Client: Here is the target, a bacterial ThiS family protein: MNVHVQLYSPLKEFCGESRLELALPEGAAATLMLDTLAARYPVIRPFLRNAQVIIQNEMVHPLHLLHEGDEVQLRVPMFGG

And here is the starting design, a 71-residue minibinder: MSTLEKIREYLGKLVAEGVLSAEAARLMVKLLAESEDKEKAKYWIRMYLSLVVAPSNPNRQEVFRLLDEYQ

Predicted starting complex, target first:
């Protein structure tokens, strides 16, 4: 299945892309999506430890199951929080 | 030596210590050199280094000091 990921700062600067498409196994959770991103862009792995996964304007739990065509926003909390 | 060259040198020391990847160091230098909003670039670099390098590390401390000077 394929999901669409919108990367916000600082992720987009370190990846060099603001938006990408990921192919994931059927039934993948958000944690597998994050692991897939970390494997493709190892440099952002430190940011992903506290990343917020947002679907349809709601933050989802890392174990949330993804679906074909999901629009995912990926944000990093402000440092100091 | 320019402030950016000093920052690159100290980031290189962090790489040599094994606490920062060479790719991250290169991207940080690129962000500082190329960003139109230097203050945002400095903020993201401080955030990254705070996640991967201990605050007691003297090379991290020197990078943070040099970032304060960088225009």
């Amino acid at each position: 299945m394929n999901v669409h990921v919108q990367l916000y700062s600082p992720l987009k600067e370190f990846c060099g892309e603001s938006r990408l498409e990921l192919a994931l196994p059927e039934g993948a959770a958000a944690t597998l999506m994050l692991d897939t991103l970390a494997a493709r862009y190892p440099v952002i792995r430190p940011f992903l430890r506290n990343a917020q996964v947002i679907i349809q304007n709601e933050m989802v739990h890392p174990l949330h199951l993804l679906h074909e065509g999901d629009e995912v926003q990926l944000r990093v909390p402000m440092f100091g929080g | 030596m320019s402030t950016l060259e000093k920052i690159r040198e100290y980031l290189g020391k962090l790489v040599a210590e094994g606490v920062l990847s060479a790719e991250a160091a290169r991207l940080m230098v690129k962000l500082l050199a190329e960003s139109e909003d230097k203050e945002k670039a400095k903020y993201w670099i401080r955030m990254y280094l705070s996640l991967v390098v201990a605050p007691s590390n003297p090379n991290r401390q020197e990078v943070f000091r040099l970032l304060d000077e960088y225009q």

What does the site look like?

Consultant: It is largely hydrophobic. The target's helices supply Pro10, Glu13, Phe14, Val43, Pro46, Phe47, Arg49 and Asn50, and its loops supply Ser9 and the stretch from Val76 to Phe79. The binder faces it with its second and third helices. All the structures and outcomes here are computed predictions, with no experimental check behind them.

Client: The starting design is our baseline, then. What does S21A do in the first round?

Consultant: Predicted binding is essentially unchanged, so the baseline stays. Position 21 lies in a binder loop, where neither serine nor alanine keeps hold of the target. Elsewhere, the binder's Ser50 loses contact with the target's Phe79, at no evident cost.

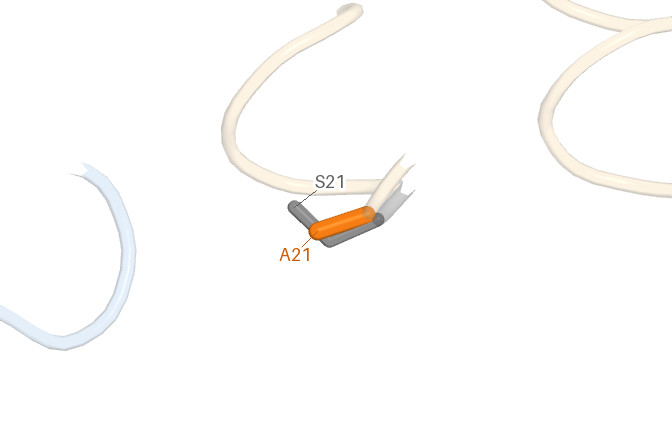
In the S21A close-up, the old side chain is gray and the new one orange, while target residues, blue in these views, are too distant to appear. Each close-up shows one of several predicted models, with close polar atoms joined by dashes; the text counts only contacts that most of the models share.

Client: And P58E, in the binder's fourth helix?

Consultant: The prediction is about level, and the mutation is not kept. Trading a rigid proline for a charged glutamate is a big chemical change, but neither has a lasting contact with the target. The binder's Ser50 again lets go of the target's Phe79.

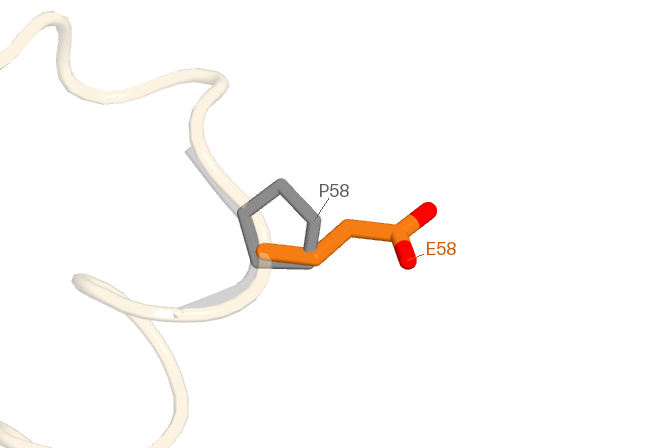
The P58E mutation, with no target residue near enough to draw.

Client: What about E23P, in the second helix?

Consultant: It is predicted to destabilize the complex. The binder's Glu23 rests against the target's Val43, and proline gives up that contact. The Ser50 contact also goes, though that cost nothing earlier. Probably the shorter reach matters, and proline may also disturb the helix.

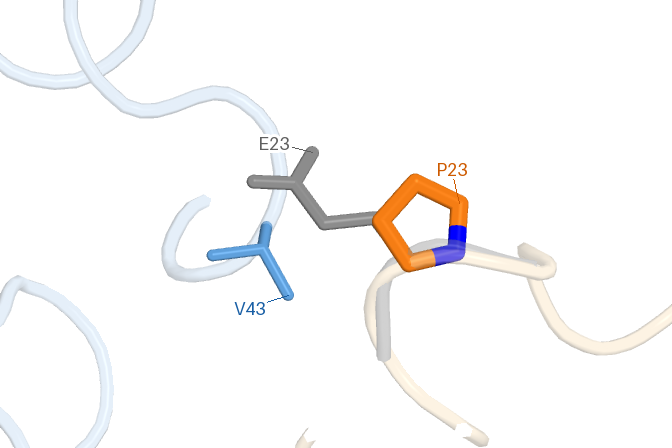
E23P beside the target's Val43.

Client: How does A24I fare, one position along?

Consultant: It brings a large predicted loss. The binder's Ala24 only grazes the target's Val43, and with isoleucine there the complex has no reliable predicted arrangement. I would infer that a bulky, branched side chain does not fit this space.

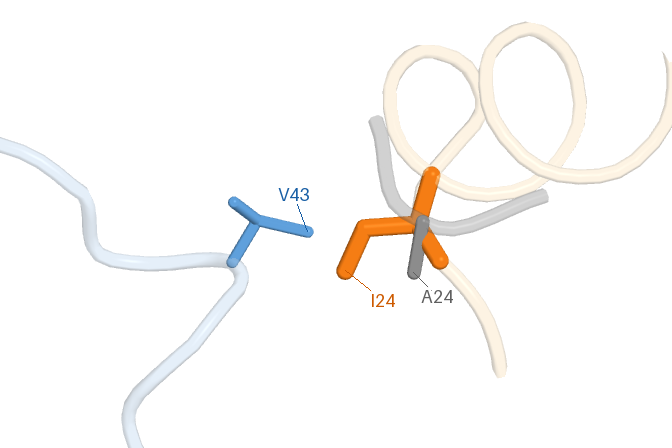
A24I next to the target's Val43.

Client: What happens with Y48I, in the third helix?

Consultant: Computed binding goes down sharply. The binder's Tyr48 lies against the target's Phe14, Val43, Pro46 and Phe47, and forms a hydrogen bond to the backbone of Val43. With isoleucine, the binder cannot be placed with confidence. That side chain is hydrophobic, but has neither the broad ring nor the hydroxyl.

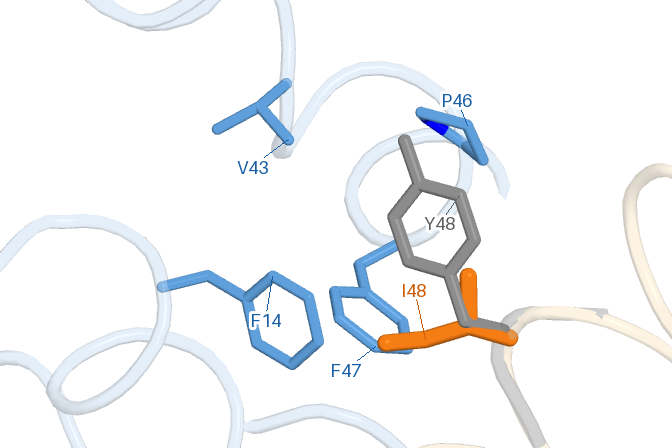
Y48I overlaid on the earlier design's pose, with the target's Phe14, Val43, Pro46 and Phe47.

Client: And Y48T at the same position?

Consultant: It comes out far behind in the prediction, again with no dependable placement. Threonine has a hydroxyl, but holds it close to the backbone. It is probably too short to reach tyrosine's hydrogen bond partner or to fill the space the ring occupies.

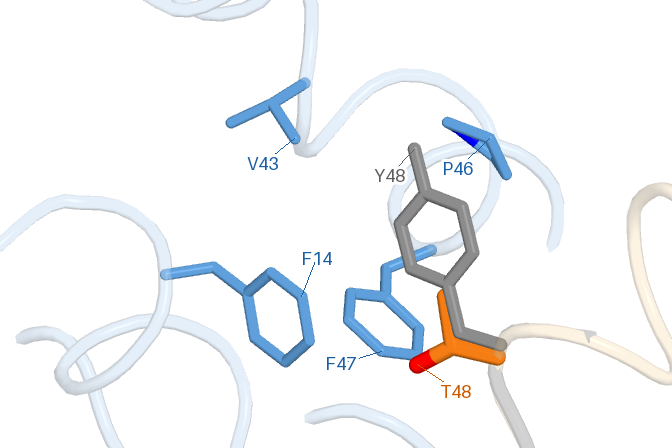
Y48T superimposed on the earlier design's pose, among the target's Phe14, Val43, Pro46 and Phe47.

Client: What does L51W do, a helical turn further on?

Consultant: Predicted binding is reduced. The binder's Leu51 sits against the target's Pro46 and Phe47. Tryptophan keeps Pro46 but trades Phe47 for Asn50, and the binder's Ser50 loses the target's Phe79. The large ring may be too big to settle against the hydrophobic surface, ending up by a polar residue instead.

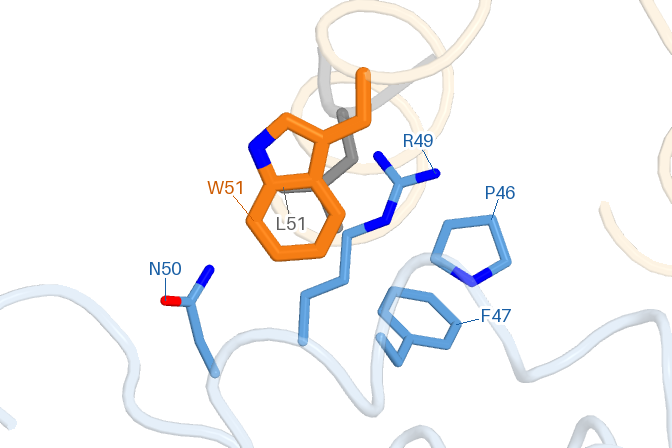
L51W with the target's Pro46, Phe47, Arg49 and Asn50.

Client: And L51T?

Consultant: That is a predicted gain, and it becomes the baseline. Threonine keeps the target's Pro46 and touches Arg49 in place of Phe47. The rest of the helix shifts its contacts too. The binder's Lys40 gains the target's Met78, Trp44 exchanges Glu13 for Phe47, and Met47 leaves Phe47 and Phe79 for Val76. A smaller, partly polar residue at this edge seems to let the helix seat differently.

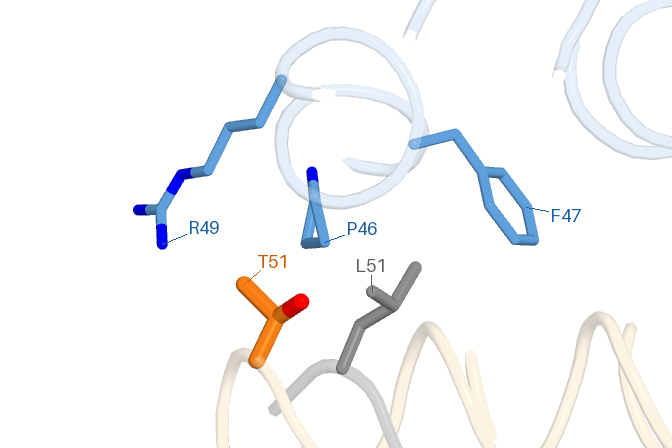
L51T with the target's Pro46, Phe47 and Arg49.

Client: With Thr51 in place, what does Y43S do?

Consultant: The prediction hardly moves, and the baseline keeps its tyrosine. The binder's Tyr43 leans on the target's Met78 and Phe79 and forms a hydrogen bond to the Phe79 backbone. Serine only brushes those residues and loses the bond. So a contact that looks substantial may contribute little overall.

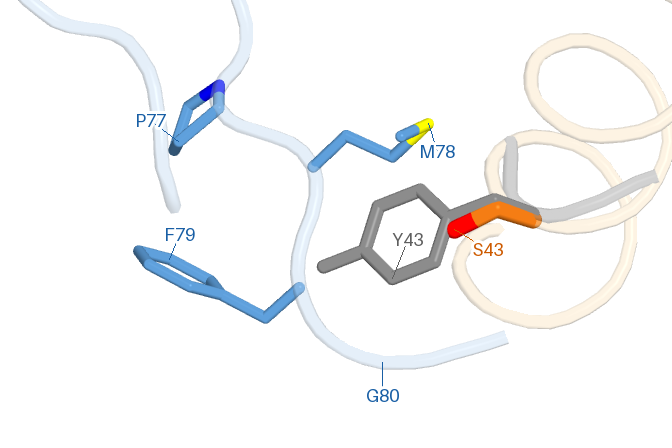
Y43S beside the target's Pro77, Met78, Phe79 and Gly80.

Client: What about its neighbor, with W44N?

Consultant: It is predicted to destabilize the complex severely. The binder's Trp44 spans the target's Ser9, Pro10, Phe47 and Val76, whereas asparagine reaches only Pro10. The binder shifts, with Met28 and Leu31 meeting the target's Phe14 and Lys40 forming a hydrogen bond to Ser9. Meanwhile, contacts with the target's Met78, Val76 and Arg49 disappear. A small polar side chain apparently cannot replace the ring that bridges these surfaces.

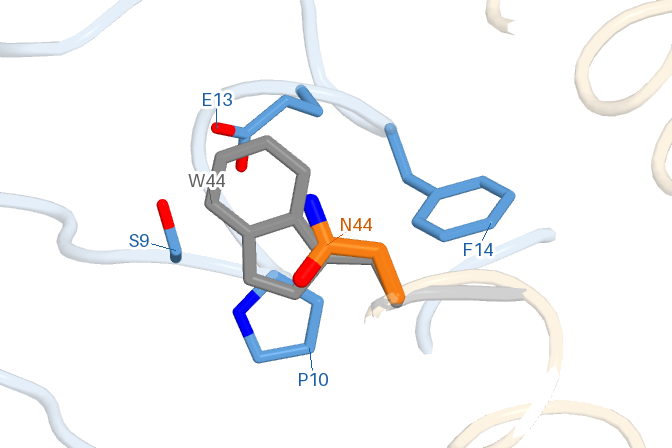
W44N, with the old binder laid onto the new pose, near the target's Ser9, Pro10, Glu13 and Phe14.

Client: Back at position 43, how does Y43L do?

Consultant: It comes out behind in the prediction. Leucine keeps the target's Met78 but loses Phe79 and the hydrogen bond, and the binder's Lys40 also loses Met78. The missing bond is an unlikely cause, since serine lacks it too. Leucine's branched shape may interfere near Lys40, but the contacts don't settle it.

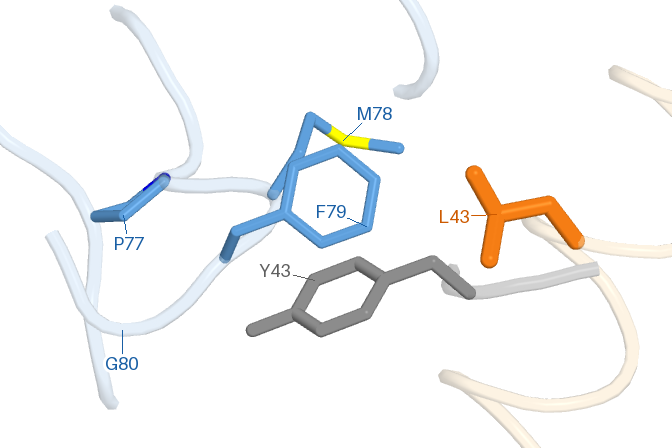
Y43L alongside the target's Pro77, Met78, Phe79 and Gly80.

Client: What does W44Y give?

Consultant: Predicted binding is improved, and Tyr44 joins Thr51 in the baseline. Tyrosine keeps the target's Pro10, Phe47 and Val76, gives up Ser9 and adds Met78. It also forms a hydrogen bond to the backbone of Val76. The likely advantage is a ring that still covers the hydrophobic surface, now tipped with a hydroxyl that has a partner.

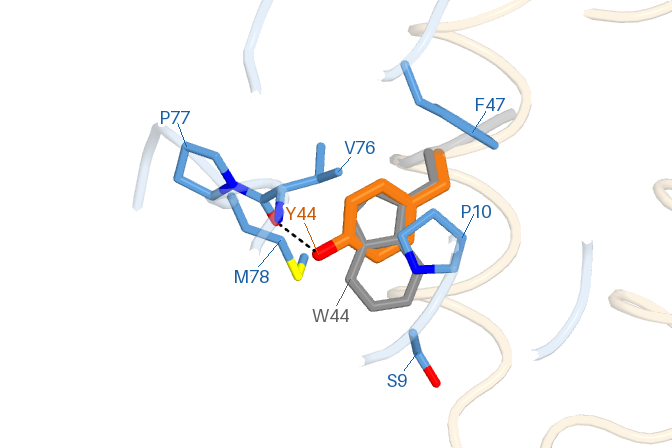
W44Y among the target's Ser9, Pro10, Phe47, Val76, Pro77 and Met78.

Client: How about V52A, also in the third helix?

Consultant: Computed binding goes down. The binder's Val52 touches the target's Pro46, and alanine makes no lasting contact. A proline ring offers a nonpolar face, and valine's extra methyl groups seem necessary to reach it from here.

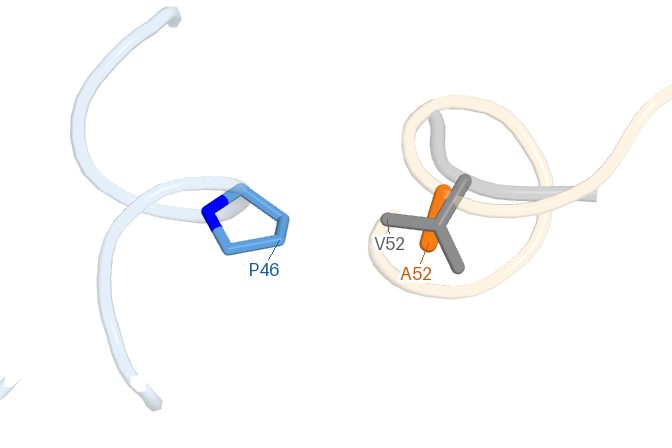
V52A opposite the target's Pro46.

Client: What happens with Y48L on this baseline?

Consultant: The predicted loss is large, and no trustworthy arrangement of the complex emerges. Like isoleucine and threonine, leucine lacks the ring that meets the target's Phe14, Val43, Pro46 and Phe47, and cannot supply tyrosine's bond to the Val43 backbone. Both features go each time, so we cannot say which matters more.

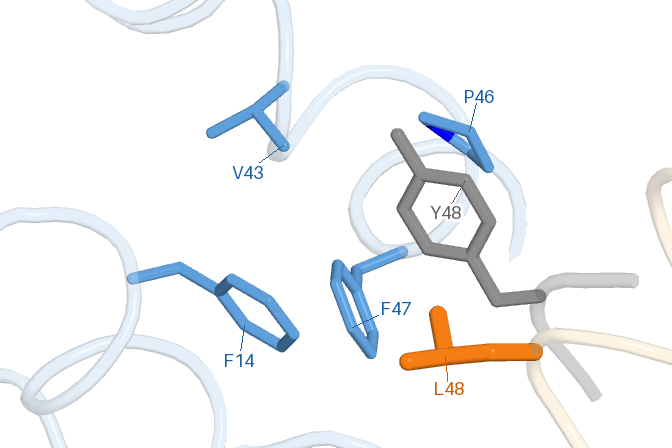
Y48L with the target's Phe14, Val43, Pro46 and Phe47.

Client: And M47V?

Consultant: Predicted binding is reduced. The binder's Met47 reaches the target's Val76, while valine merely skims the target's Phe47. The binder's Tyr43 gains a hydrogen bond to the target's Pro77 backbone, and Tyr44 picks up Ser9, but these do not make up the difference. Methionine's length and flexibility probably suit the gap, and valine is also less at home in a helix.

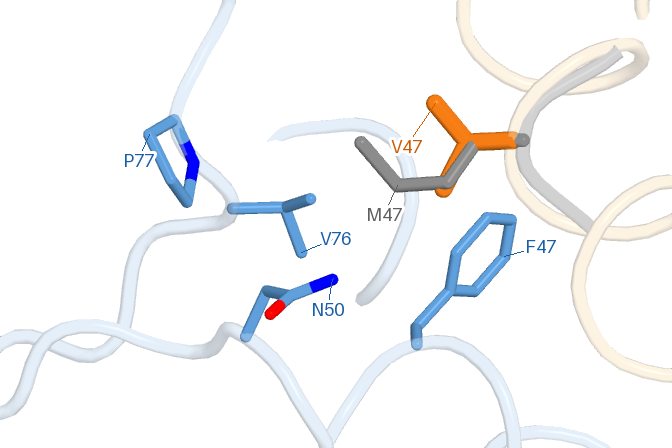
M47V near the target's Phe47, Asn50, Val76 and Pro77.

Client: What does T51R do?

Consultant: It falls far behind in the prediction. Arginine keeps the target's Pro46, swaps Arg49 for Phe47 and forms a hydrogen bond to Asn50. The binder's Met28 also gains the target's Phe14. However, the binder's Tyr44 turns to the target's Ser9, losing Phe47 and its bond to Val76, and Lys40 loses Met78. As with tryptophan, bulk here seems to unseat the helix, and a positive charge near the target's Arg49 may add to the cost.

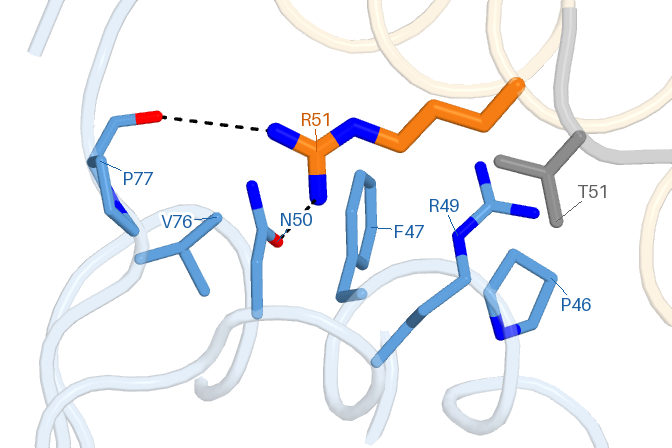
T51R with the target's Pro46, Phe47, Arg49, Asn50, Val76 and Pro77.

Client: In the second helix, what about L31F?

Consultant: This mutation is predicted to stabilize the complex, and it enters the baseline. By now, the binder's Leu31 touches only the target's Glu13. Phenylalanine covers Pro10, Glu13 and Phe14. The binder's Met28 also gains Phe14, while Tyr48 loses it. The larger ring probably fills out this side of the interface, where proline and phenylalanine make good partners for an aromatic group.

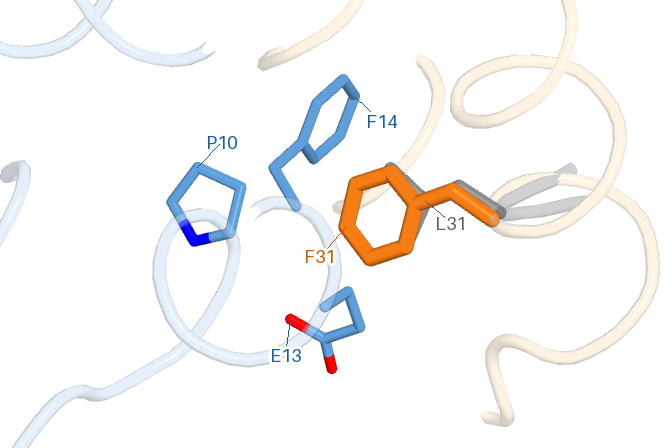
L31F against the target's Pro10, Glu13 and Phe14.

Client: And Y44R?

Consultant: Computed binding drops steeply, so Tyr44 stays. With arginine, the binder's position is too uncertain to read contacts from. Tyrosine lies among the target's Pro10, Phe47, Val76 and Met78, a nonpolar setting that probably suits a flexible, charged side chain poorly. Together with the asparagine result, that suggests a need for an aromatic ring.

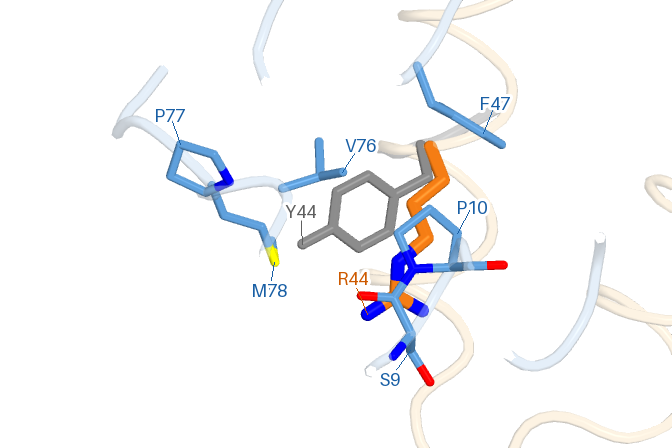
Y44R laid onto the earlier design's pose, with the target's Ser9, Pro10, Phe47, Val76, Pro77 and Met78.

Client: Which design is best overall?

Consultant: The one carrying L51T, W44Y and L31F. Its predicted binding is far better than the starting design's, and its interface is modelled with confidence. Its sequence is: MSTLEKIREYLGKLVAEGVLSAEAARLMVKFLAESEDKEKAKYYIRMYLSTVVAPSNPNRQEVFRLLDEYQ

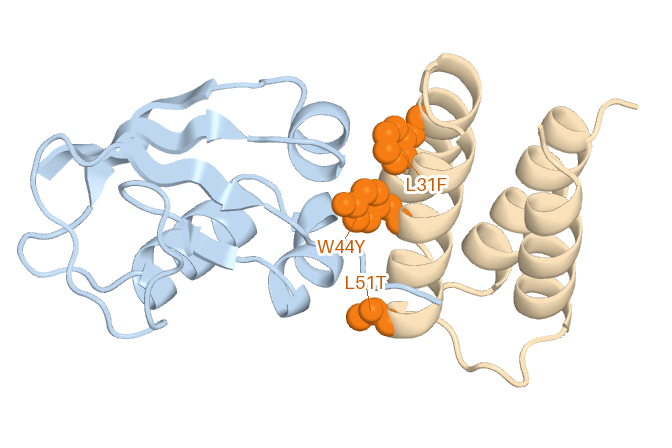
The whole final complex, with the target in pale blue, the binder in pale orange and the side chains that differ from the start as orange spheres.

Client: So what does this target want from a binder?

Consultant: The predictions favor two tyrosines on the binder's third helix, each combining ring contacts with a hydrogen bond to the target's backbone. Tyr48 covers the target's Val43, Pro46 and Phe47, and Tyr44 covers Pro10, Phe47, Val76 and Met78. On the second helix, they favor phenylalanine at 31, against the target's Pro10, Glu13 and Phe14.

Around those rings, the preferred binder residues are a long, flexible methionine at 47, a small threonine at 51, valine at 52, and Glu23 and Ala24 beside the target's Val43. Binder positions 21 and 58 tolerate the mutations tried, and 43 accepts serine, though leucine costs predicted binding.

The predictions argue against nonaromatic side chains at binder positions 44 and 48, bulk at 24 or 51, proline at 23, and shorter side chains at 47 or 52. They also warn against chasing a new hydrogen bond at the expense of the packing around it.